Designing a minibinder against a Myroides protein

The target was the 23S rRNA-intervening sequence protein from Myroides.

Target sequence: MLKKEPKKTLEAWEKAMDLVTYLYKESVVDQSSDHADLIAHIRERVLKIPLSIELSTFENCILSDQLESTRRECALLHTCLMLAKDLGVLEEEIIDTLIERIETVNELVSGLIEEEENEWDKLLLRI

Starting binder sequence: SLEDFSPEEQRKLGAKHILFAVRWIERKKPELSPEEVEAQIEIIRDLAKLLPNIDPDFVEEVIDEVLN

Here is the predicted structure of the unmutated complex.
Amino acid sequence: MLKKEPKKTLEAWEKAMDLVTYLYKESVVDQSSDHADLIAHIRERVLKIPLSIELSTFENCILSDQLESTRRECALLHTCLMLAKDLGVLEEEIIDTLIERIETVNELVSGLIEEEENEWDKLLLRI
Amino acid sequence: SLEDFSPEEQRKLGAKHILFAVRWIERKKPELSPEEVEAQIEIIRDLAKLLPNIDPDFVEEVIDEVLN
């Protein structure tokens, strides 16, 4: 439950869950595959994105700190996907779609961070 | 991150995330094929593995609600 912009945070979370769903759908591999460990790592990485967005809704959290963690997880996932592309683990079209969806989440999160920073600027100007 | 919280807070926050994810899936379920529902269930189980101090029986109970 967010106090400032619950609809925008919910939208970011929903886009993150759509990203997770798409990655899971397109990353099915046999556990005996040489690439199974990389796919498992990528799946674990992508799950941290919606988790970090949800954590930002907790009343005792600083919103920007938790959402910077979300941006960090997006960047780490992007790097893992570039490795998966280089290794040929996933089709290039799938990687390109995943990167686009990561950027959508990253843009929504950056907007939420910017809104909090603007509120701090307004407070400081009143002094 | 969850590691900044006490074990009791970790348990509560994890449970809230699982419930939120399940309710989101329930809202989408009429539009999903049985295969897509199974994929969502796999996602919930994997989310639970990342959550410290989560009760695995609670997770399976919530999953059963999605399946029914």

All structures and changes in binding described here were predicted by computer, and none was measured in an experiment.

Trial 1 applied W24I/L50V/L51I to the starting design. Binder Trp24 had rested against target Trp13, Glu14 and Met17, binder Leu50 against target Glu44 and Leu47, and binder Leu51 against the target's own Leu51. The combination was predicted to weaken binding greatly, so the starting design remained the incumbent, the best so far. Ile24 lost target Met17 and Val50 only grazed its partners, while Ile51 kept its contact. Shorter, beta-branched side chains probably filled the helical sites poorly.

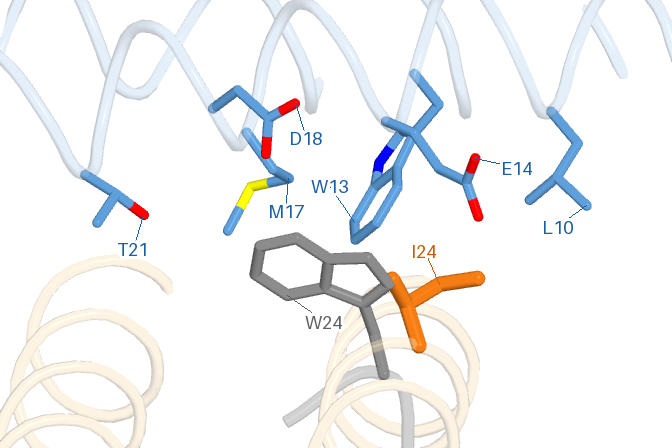
W24I near target Trp13, Glu14 and Met17, with the old side chain gray, the new one orange and target residues blue. Here and below, any dashes link polar atoms that lie close in one sampled model; the description keeps to bonds found in a majority of the models.

Trial 2 introduced A39I/L50Q in the binder's second helix. Ala39 had made no lasting contact, and Leu50 lay against target Glu44 and Leu47. The pair was expected to help and was carried forward. Ile39 reached target Lys25, which also gained a salt bridge from binder Glu36. Gln50 stayed against target Leu47 and hydrogen-bonded to the backbone of target Glu44. Either the added packing or the new polar bonds could explain the gain.

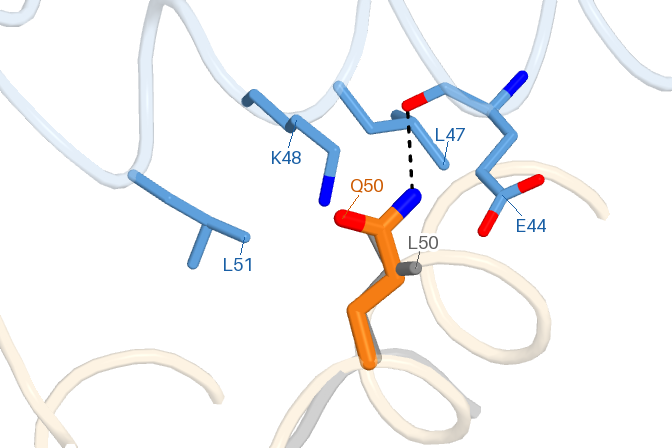
L50Q beside target Glu44 and Leu47.

Trial 3 tested R23Y/D46Y/L47I. Binder Arg23 had no regular partner, Asp46 hydrogen-bonded to target Tyr24, and binder Leu47 touched target Leu47 and Leu51. The variant was predicted to bind worse and was dropped. Tyr23 met target Trp13 and Tyr46 reached target Glu44 and Leu47, but Ile47 only brushed target Leu51. The binder shifted, gaining target Lys48 while losing contacts with target Phe58 and Leu10, perhaps to accommodate the bulky rings.

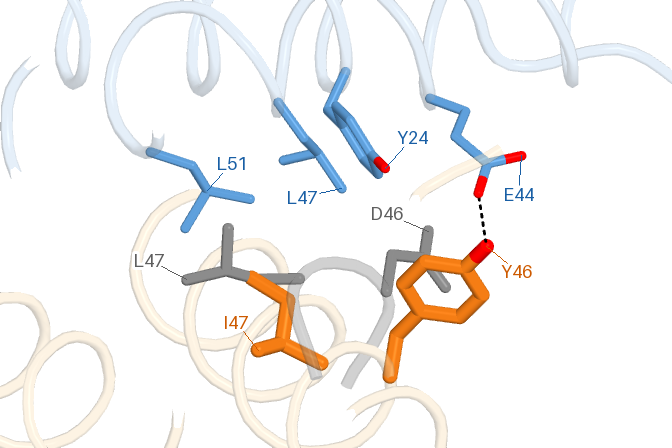
D46Y/L47I with target Tyr24, Glu44, Leu47 and Leu51.

Trial 4 made L13I/F20L/I25A in the first helix. Leu13 had touched target Phe58, Phe20 had touched target Leu10 and Trp13, and Ile25 had no stable target contact. These substitutions were predicted to strengthen binding, giving a new incumbent. Ile13 added target Leu55, and Leu20 lay against target Trp13 and Glu54. Binder Glu9 hydrogen-bonded to target Asn60, while binder Lys16 engaged target Glu54 and Thr57. The helix may have settled more snugly, though no single substitution could be credited.

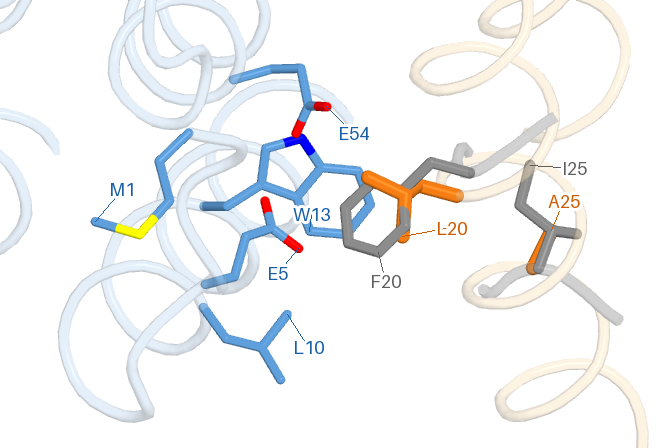
F20L/I25A with target Leu10, Trp13 and Glu54.

Trial 5 was K16Y/E42F. Binder Lys16 had a salt bridge to target Glu54 and contacts with target Thr57 and Phe58, while Glu42 leaned on target Tyr24 and paired with target Arg43. Predicted binding hardly moved, and the incumbent stayed. Tyr16 touched target Lys4 and Glu54, and Phe42 kept target Tyr24. Either the lost salt bridges contributed little or aromatic packing made up for them.

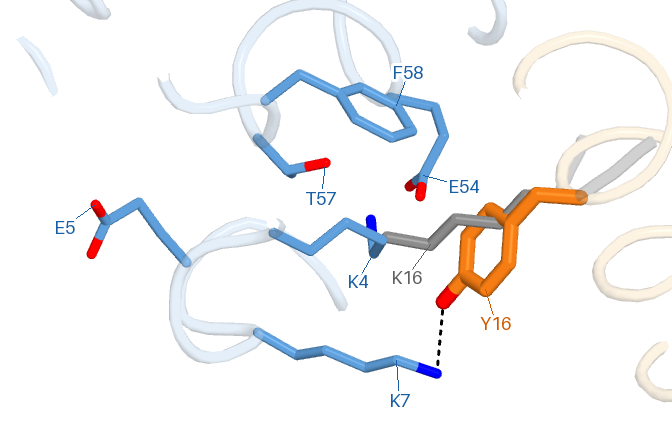
K16Y among target Lys4, Glu54, Thr57 and Phe58.

Trial 6 combined K28N/D46V. Binder Lys28 had grazed target Asp18, and Asp46 had touched and hydrogen-bonded to target Tyr24. This was expected to hurt badly and was discarded. Asn28 had no settled partner, Val46 lay against target Leu47 instead, and binder Gln40 lost its hydrogen bond to target Thr21. Valine and asparagine both suit helices poorly and may have disturbed how the binder sat, but their effects were not separated.

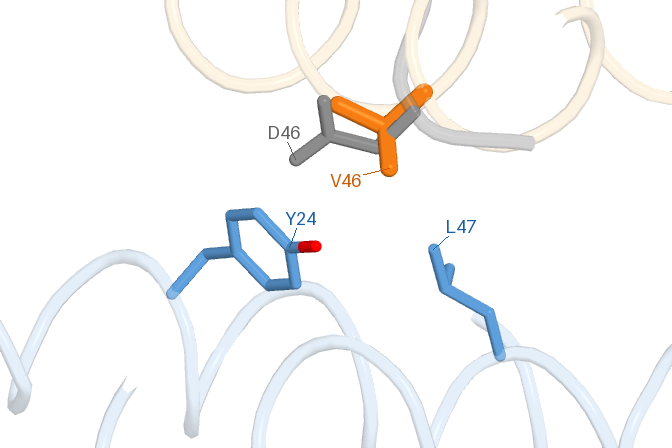
D46V beside target Tyr24 and Leu47.

Trial 7 brought in D4N/L47M. Binder Asp4 had no persistent contact, and binder Leu47 touched target Leu47. The design was predicted to bind better and became the incumbent. Met47 kept that contact and also reached target Met17, while Asn4 remained free of the target. Binder His17 gained hydrogen bonds to target Glu54, although binder Lys16 let go of target Thr57 and Phe58. Methionine's flexible reach was a plausible cause, but it was not tested alone.

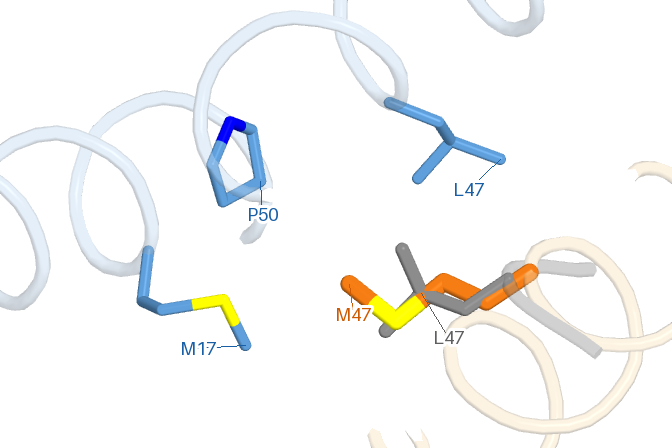
L47M with target Met17, Leu47 and Pro50.

Trial 8 tested S1H/F5V/I43V. Binder Ser1 had skimmed target Leu55 and Gln66, Phe5 rested on target Leu55 and Cys61, and Ile43 sat among target Val20, Thr21 and Tyr24. The set was predicted to weaken binding and was not kept. His1 made only glancing contacts, Val5 made no lasting ones, and Val43 lost target Thr21. Binder His17 also lost its hydrogen bonds to target Glu54. Trimming Ile43 may have left its site underfilled.

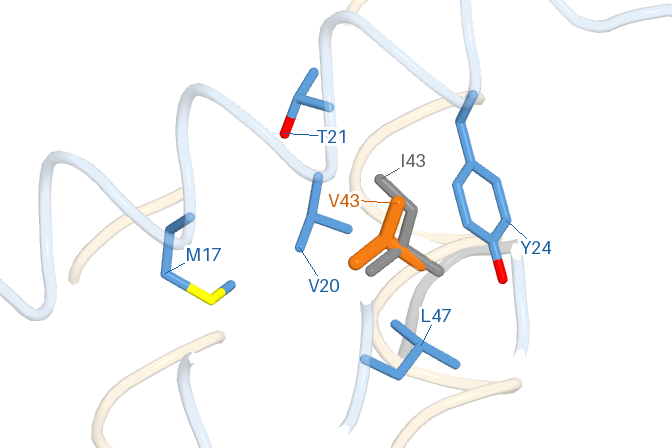
I43V against target Val20, Thr21 and Tyr24.

In trial 9, F5Y/I39D replaced the binder's ring on target Leu55 and Cys61 and its isoleucine on target Lys25. The pair was expected to hurt, so the incumbent stood. Tyr5 touched the target only lightly, Asp39 found no regular partner, and binder Glu36 lost its salt bridge to target Lys25. The hydrogen bonds from binder His17 disappeared too. Despite its complementary charge, aspartate probably could not replace nonpolar contact with the lysine's hydrocarbon stem.

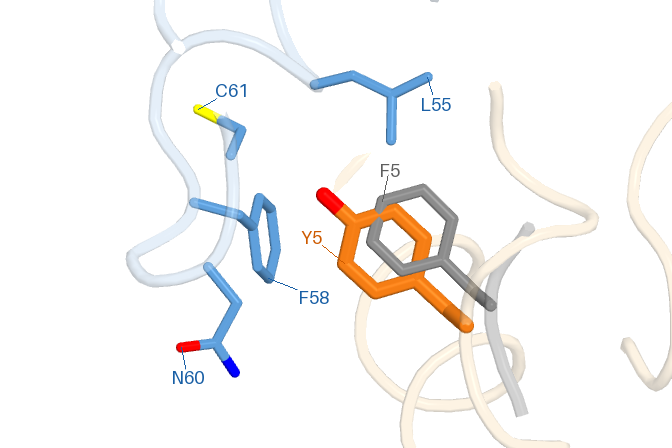
F5Y near target Leu55, Phe58, Asn60 and Cys61.

Trial 10 made F5L/E9K. Binder Phe5 had contacted target Leu55 and Cys61, and Glu9 had hydrogen-bonded to target Asn60. The variant was predicted to bind about as well as the incumbent, which was retained. Neither new side chain held on to the target, suggesting that both old interactions were dispensable.

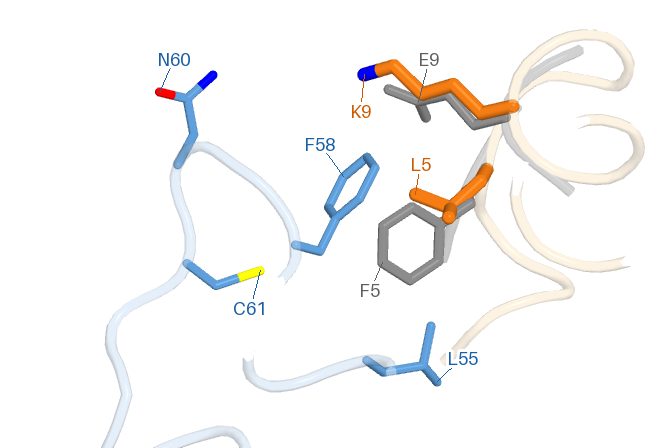
F5L/E9K with target Leu55, Asn60 and Cys61.

Trial 11 introduced L2M/E36M. Binder Leu2 had touched target Leu51, and Glu36 had formed a salt bridge with target Lys25. The pair was expected neither to help nor to hurt and was set aside. Met2 added target Leu55, and Met36 lay along target Lys25, so packing may have stood in for the charge pair.

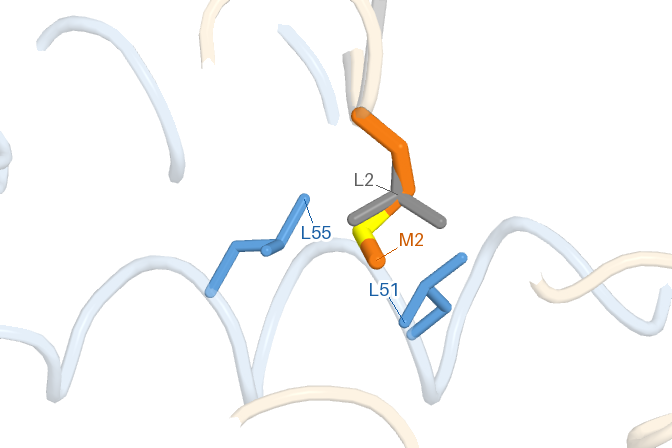
L2M beside target Leu51 and Leu55.

Trial 12 was N4D/K16R/W24F. Binder Asn4 had no fixed partner, Lys16 by now only grazed target Glu54 and Thr57, and Trp24 covered target Trp13, Met17 and Asp18. No real change in binding was predicted, and the incumbent remained. Asp4 stayed unengaged, while Arg16 formed a salt bridge to target Glu54, hydrogen-bonded to target Thr57 and touched target Leu2 and Phe58. Phe24 retained target Trp13 and Met17, so a smaller aromatic ring seemed sufficient. The contacts did not explain why arginine's additions brought no net gain.

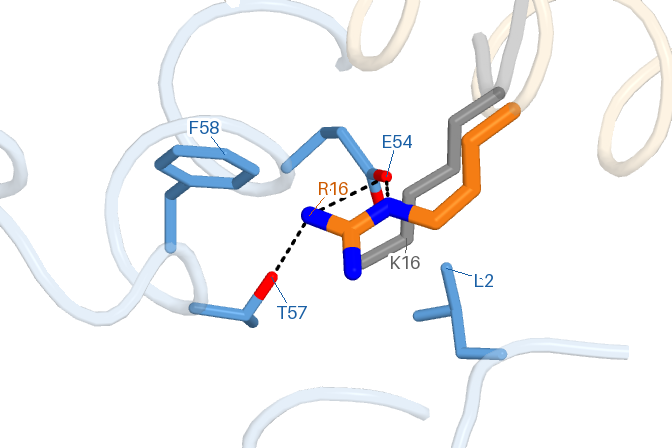
K16R among target Leu2, Glu54, Thr57 and Phe58.

Trial 13 tested A21L/K28R. Binder Ala21 had faint contact with target Trp13 and Met17, as did Lys28 with target Asp18. Binding was predicted to stay level, and neither substitution was adopted. Leu21 pressed against target Met17 and Arg28 formed a salt bridge with target Asp18. However, binder Met47 moved from target Met17 to target Leu51, so the leucine may simply have taken over an existing contact.

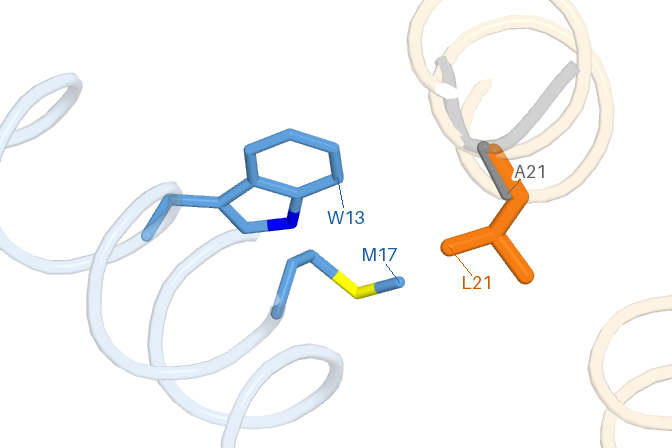
A21L beside target Trp13 and Met17.

Trial 14 combined W24F/R27H. Binder Trp24 had lain on target Trp13, Met17 and Asp18, and Arg27 had paired with target Glu14. With little effect on binding expected, the incumbent was kept. Phe24 again held target Trp13 and Met17, while His27 lost the salt bridge. A new one between binder Lys28 and target Asp18 may have compensated.

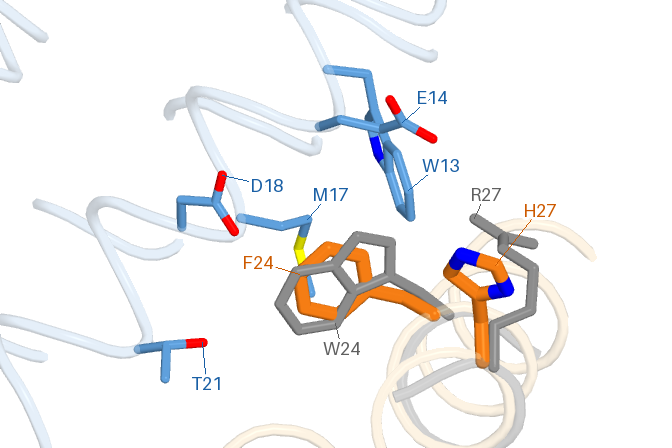
W24F/R27H with target Trp13, Glu14, Met17 and Asp18.

Trial 15 made F5M/E42I. Binder Phe5 had rested on target Leu55 and Cys61, and Glu42 had engaged target Tyr24 and Arg43. The variant was predicted to bind much as before and was not carried forward. Met5 only skimmed its partners, and Ile42 kept target Tyr24 without the salt bridge. As in trial 5, position 42 appeared not to need a charge.

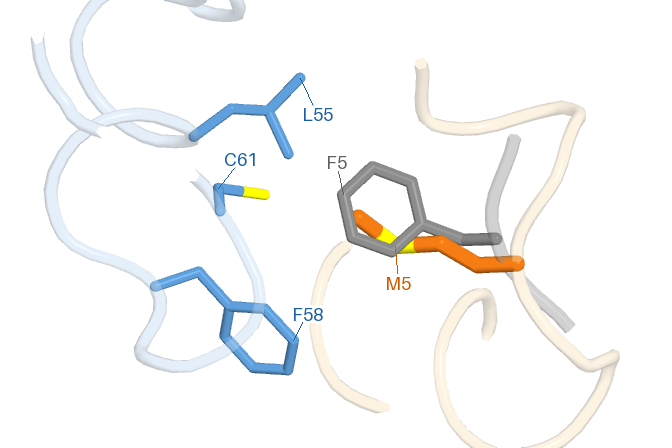
F5M near target Leu55, Phe58 and Cys61.

In trial 16, E36D/I39Y changed the binder residues that met target Lys25, Glu36 through a salt bridge and Ile39 through packing. The design was predicted to bind worse and was dropped. Asp36 preserved the bridge, and Tyr39 touched target Lys25 and Val28, so local contacts did not explain the result. Farther away, binder His17 lost hold of target Glu54, possibly because the larger ring or shorter acid nudged the binder.

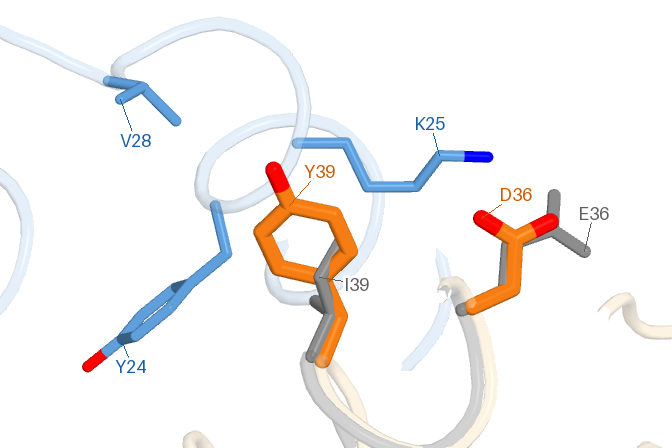
E36D/I39Y with target Tyr24, Lys25 and Val28.

Trial 17 introduced E42P/I43E. Binder Glu42 had contacted target Tyr24 and Arg43, and Ile43 had nestled among target Val20, Thr21 and Tyr24. The pair was predicted to weaken binding severely and was rejected. The variant could not be placed reliably on the target, leaving its contacts unknown. Proline tends to break helices, and glutamate would bring a charge into a largely nonpolar site, so either could have been responsible.

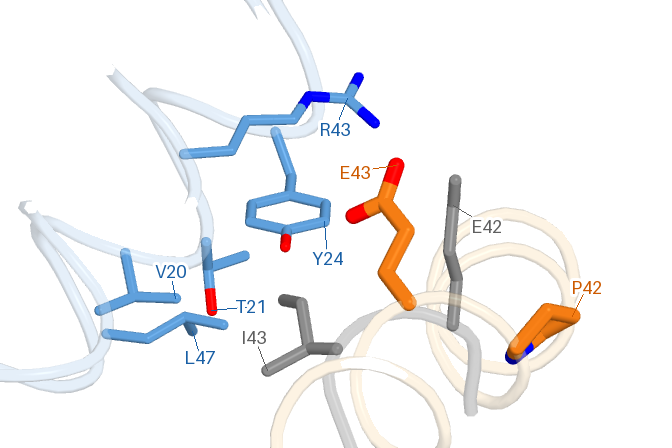
E42P/I43E overlaid on the earlier design's pose, near target Val20, Thr21, Tyr24 and Arg43.

Trial 18 tested F5Y/L32M/D46A. Binder Phe5 had touched target Leu55 and Cys61, Leu32 sat in a loop without a target partner, and Asp46 hydrogen-bonded to target Tyr24. Predicted binding was essentially unchanged, and the incumbent stayed. Tyr5 and Ala46 made only light contacts, and Met32 made none that lasted. The hydrogen bond therefore seemed dispensable, making its loss an unlikely explanation for trials 3 and 6. Tolerance of Tyr5 also pointed toward Asp39 as the problem in trial 9.

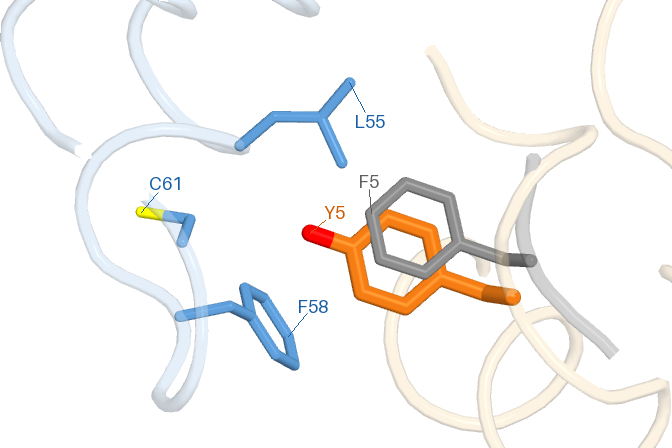
F5Y beside target Leu55, Phe58 and Cys61.

The best design overall came from trial 7. It carried D4N/L13I/F20L/I25A/A39I/L47M/L50Q and was predicted to bind far better than the start, with a confidently modelled interface.

Final binder sequence: SLENFSPEEQRKIGAKHILLAVRWAERKKPELSPEEVEIQIEIIRDMAKQLPNIDPDFVEEVIDEVLN

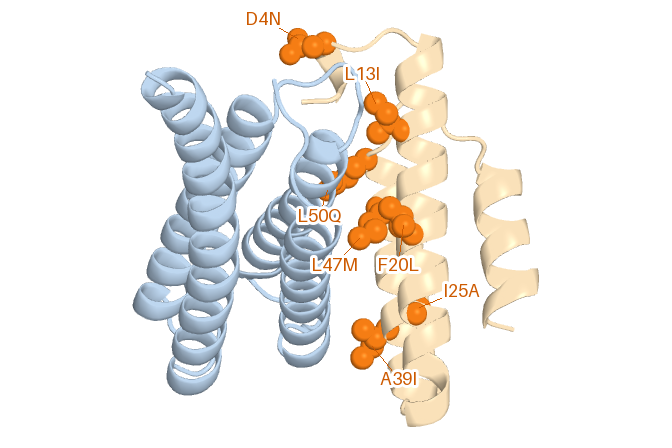
The final complex, with the target pale blue, the binder pale orange and side chains that differ from the start as orange spheres.

Against this target, the predictions favored two helices presenting closely fitted, mostly nonpolar side chains. On the binder's second helix, that meant Ile39 along target Lys25, Ile43 among target Val20, Thr21 and Tyr24, and flexible Met47 spanning target Met17 and Leu47, with polar Gln50 bonding to the backbone of target Glu44. On the first helix, it meant Ile13 on target Leu55 and Phe58, Leu20 on target Trp13 and Glu54, His17 bonding to target Glu54, and an aromatic residue at position 24 over target Trp13 and Met17. Because substitutions came in groups, these individual preferences remained inferences.

The predictions tolerated several side chains at binder positions 5, 16 and 42, and often shrugged off the gain or loss of a salt bridge. They disfavored designs with beta-branched replacements at binder positions 24, 46, 47 or 50, aspartate or a bulky ring at 39, a smaller or charged residue at 43, or proline within the second helix.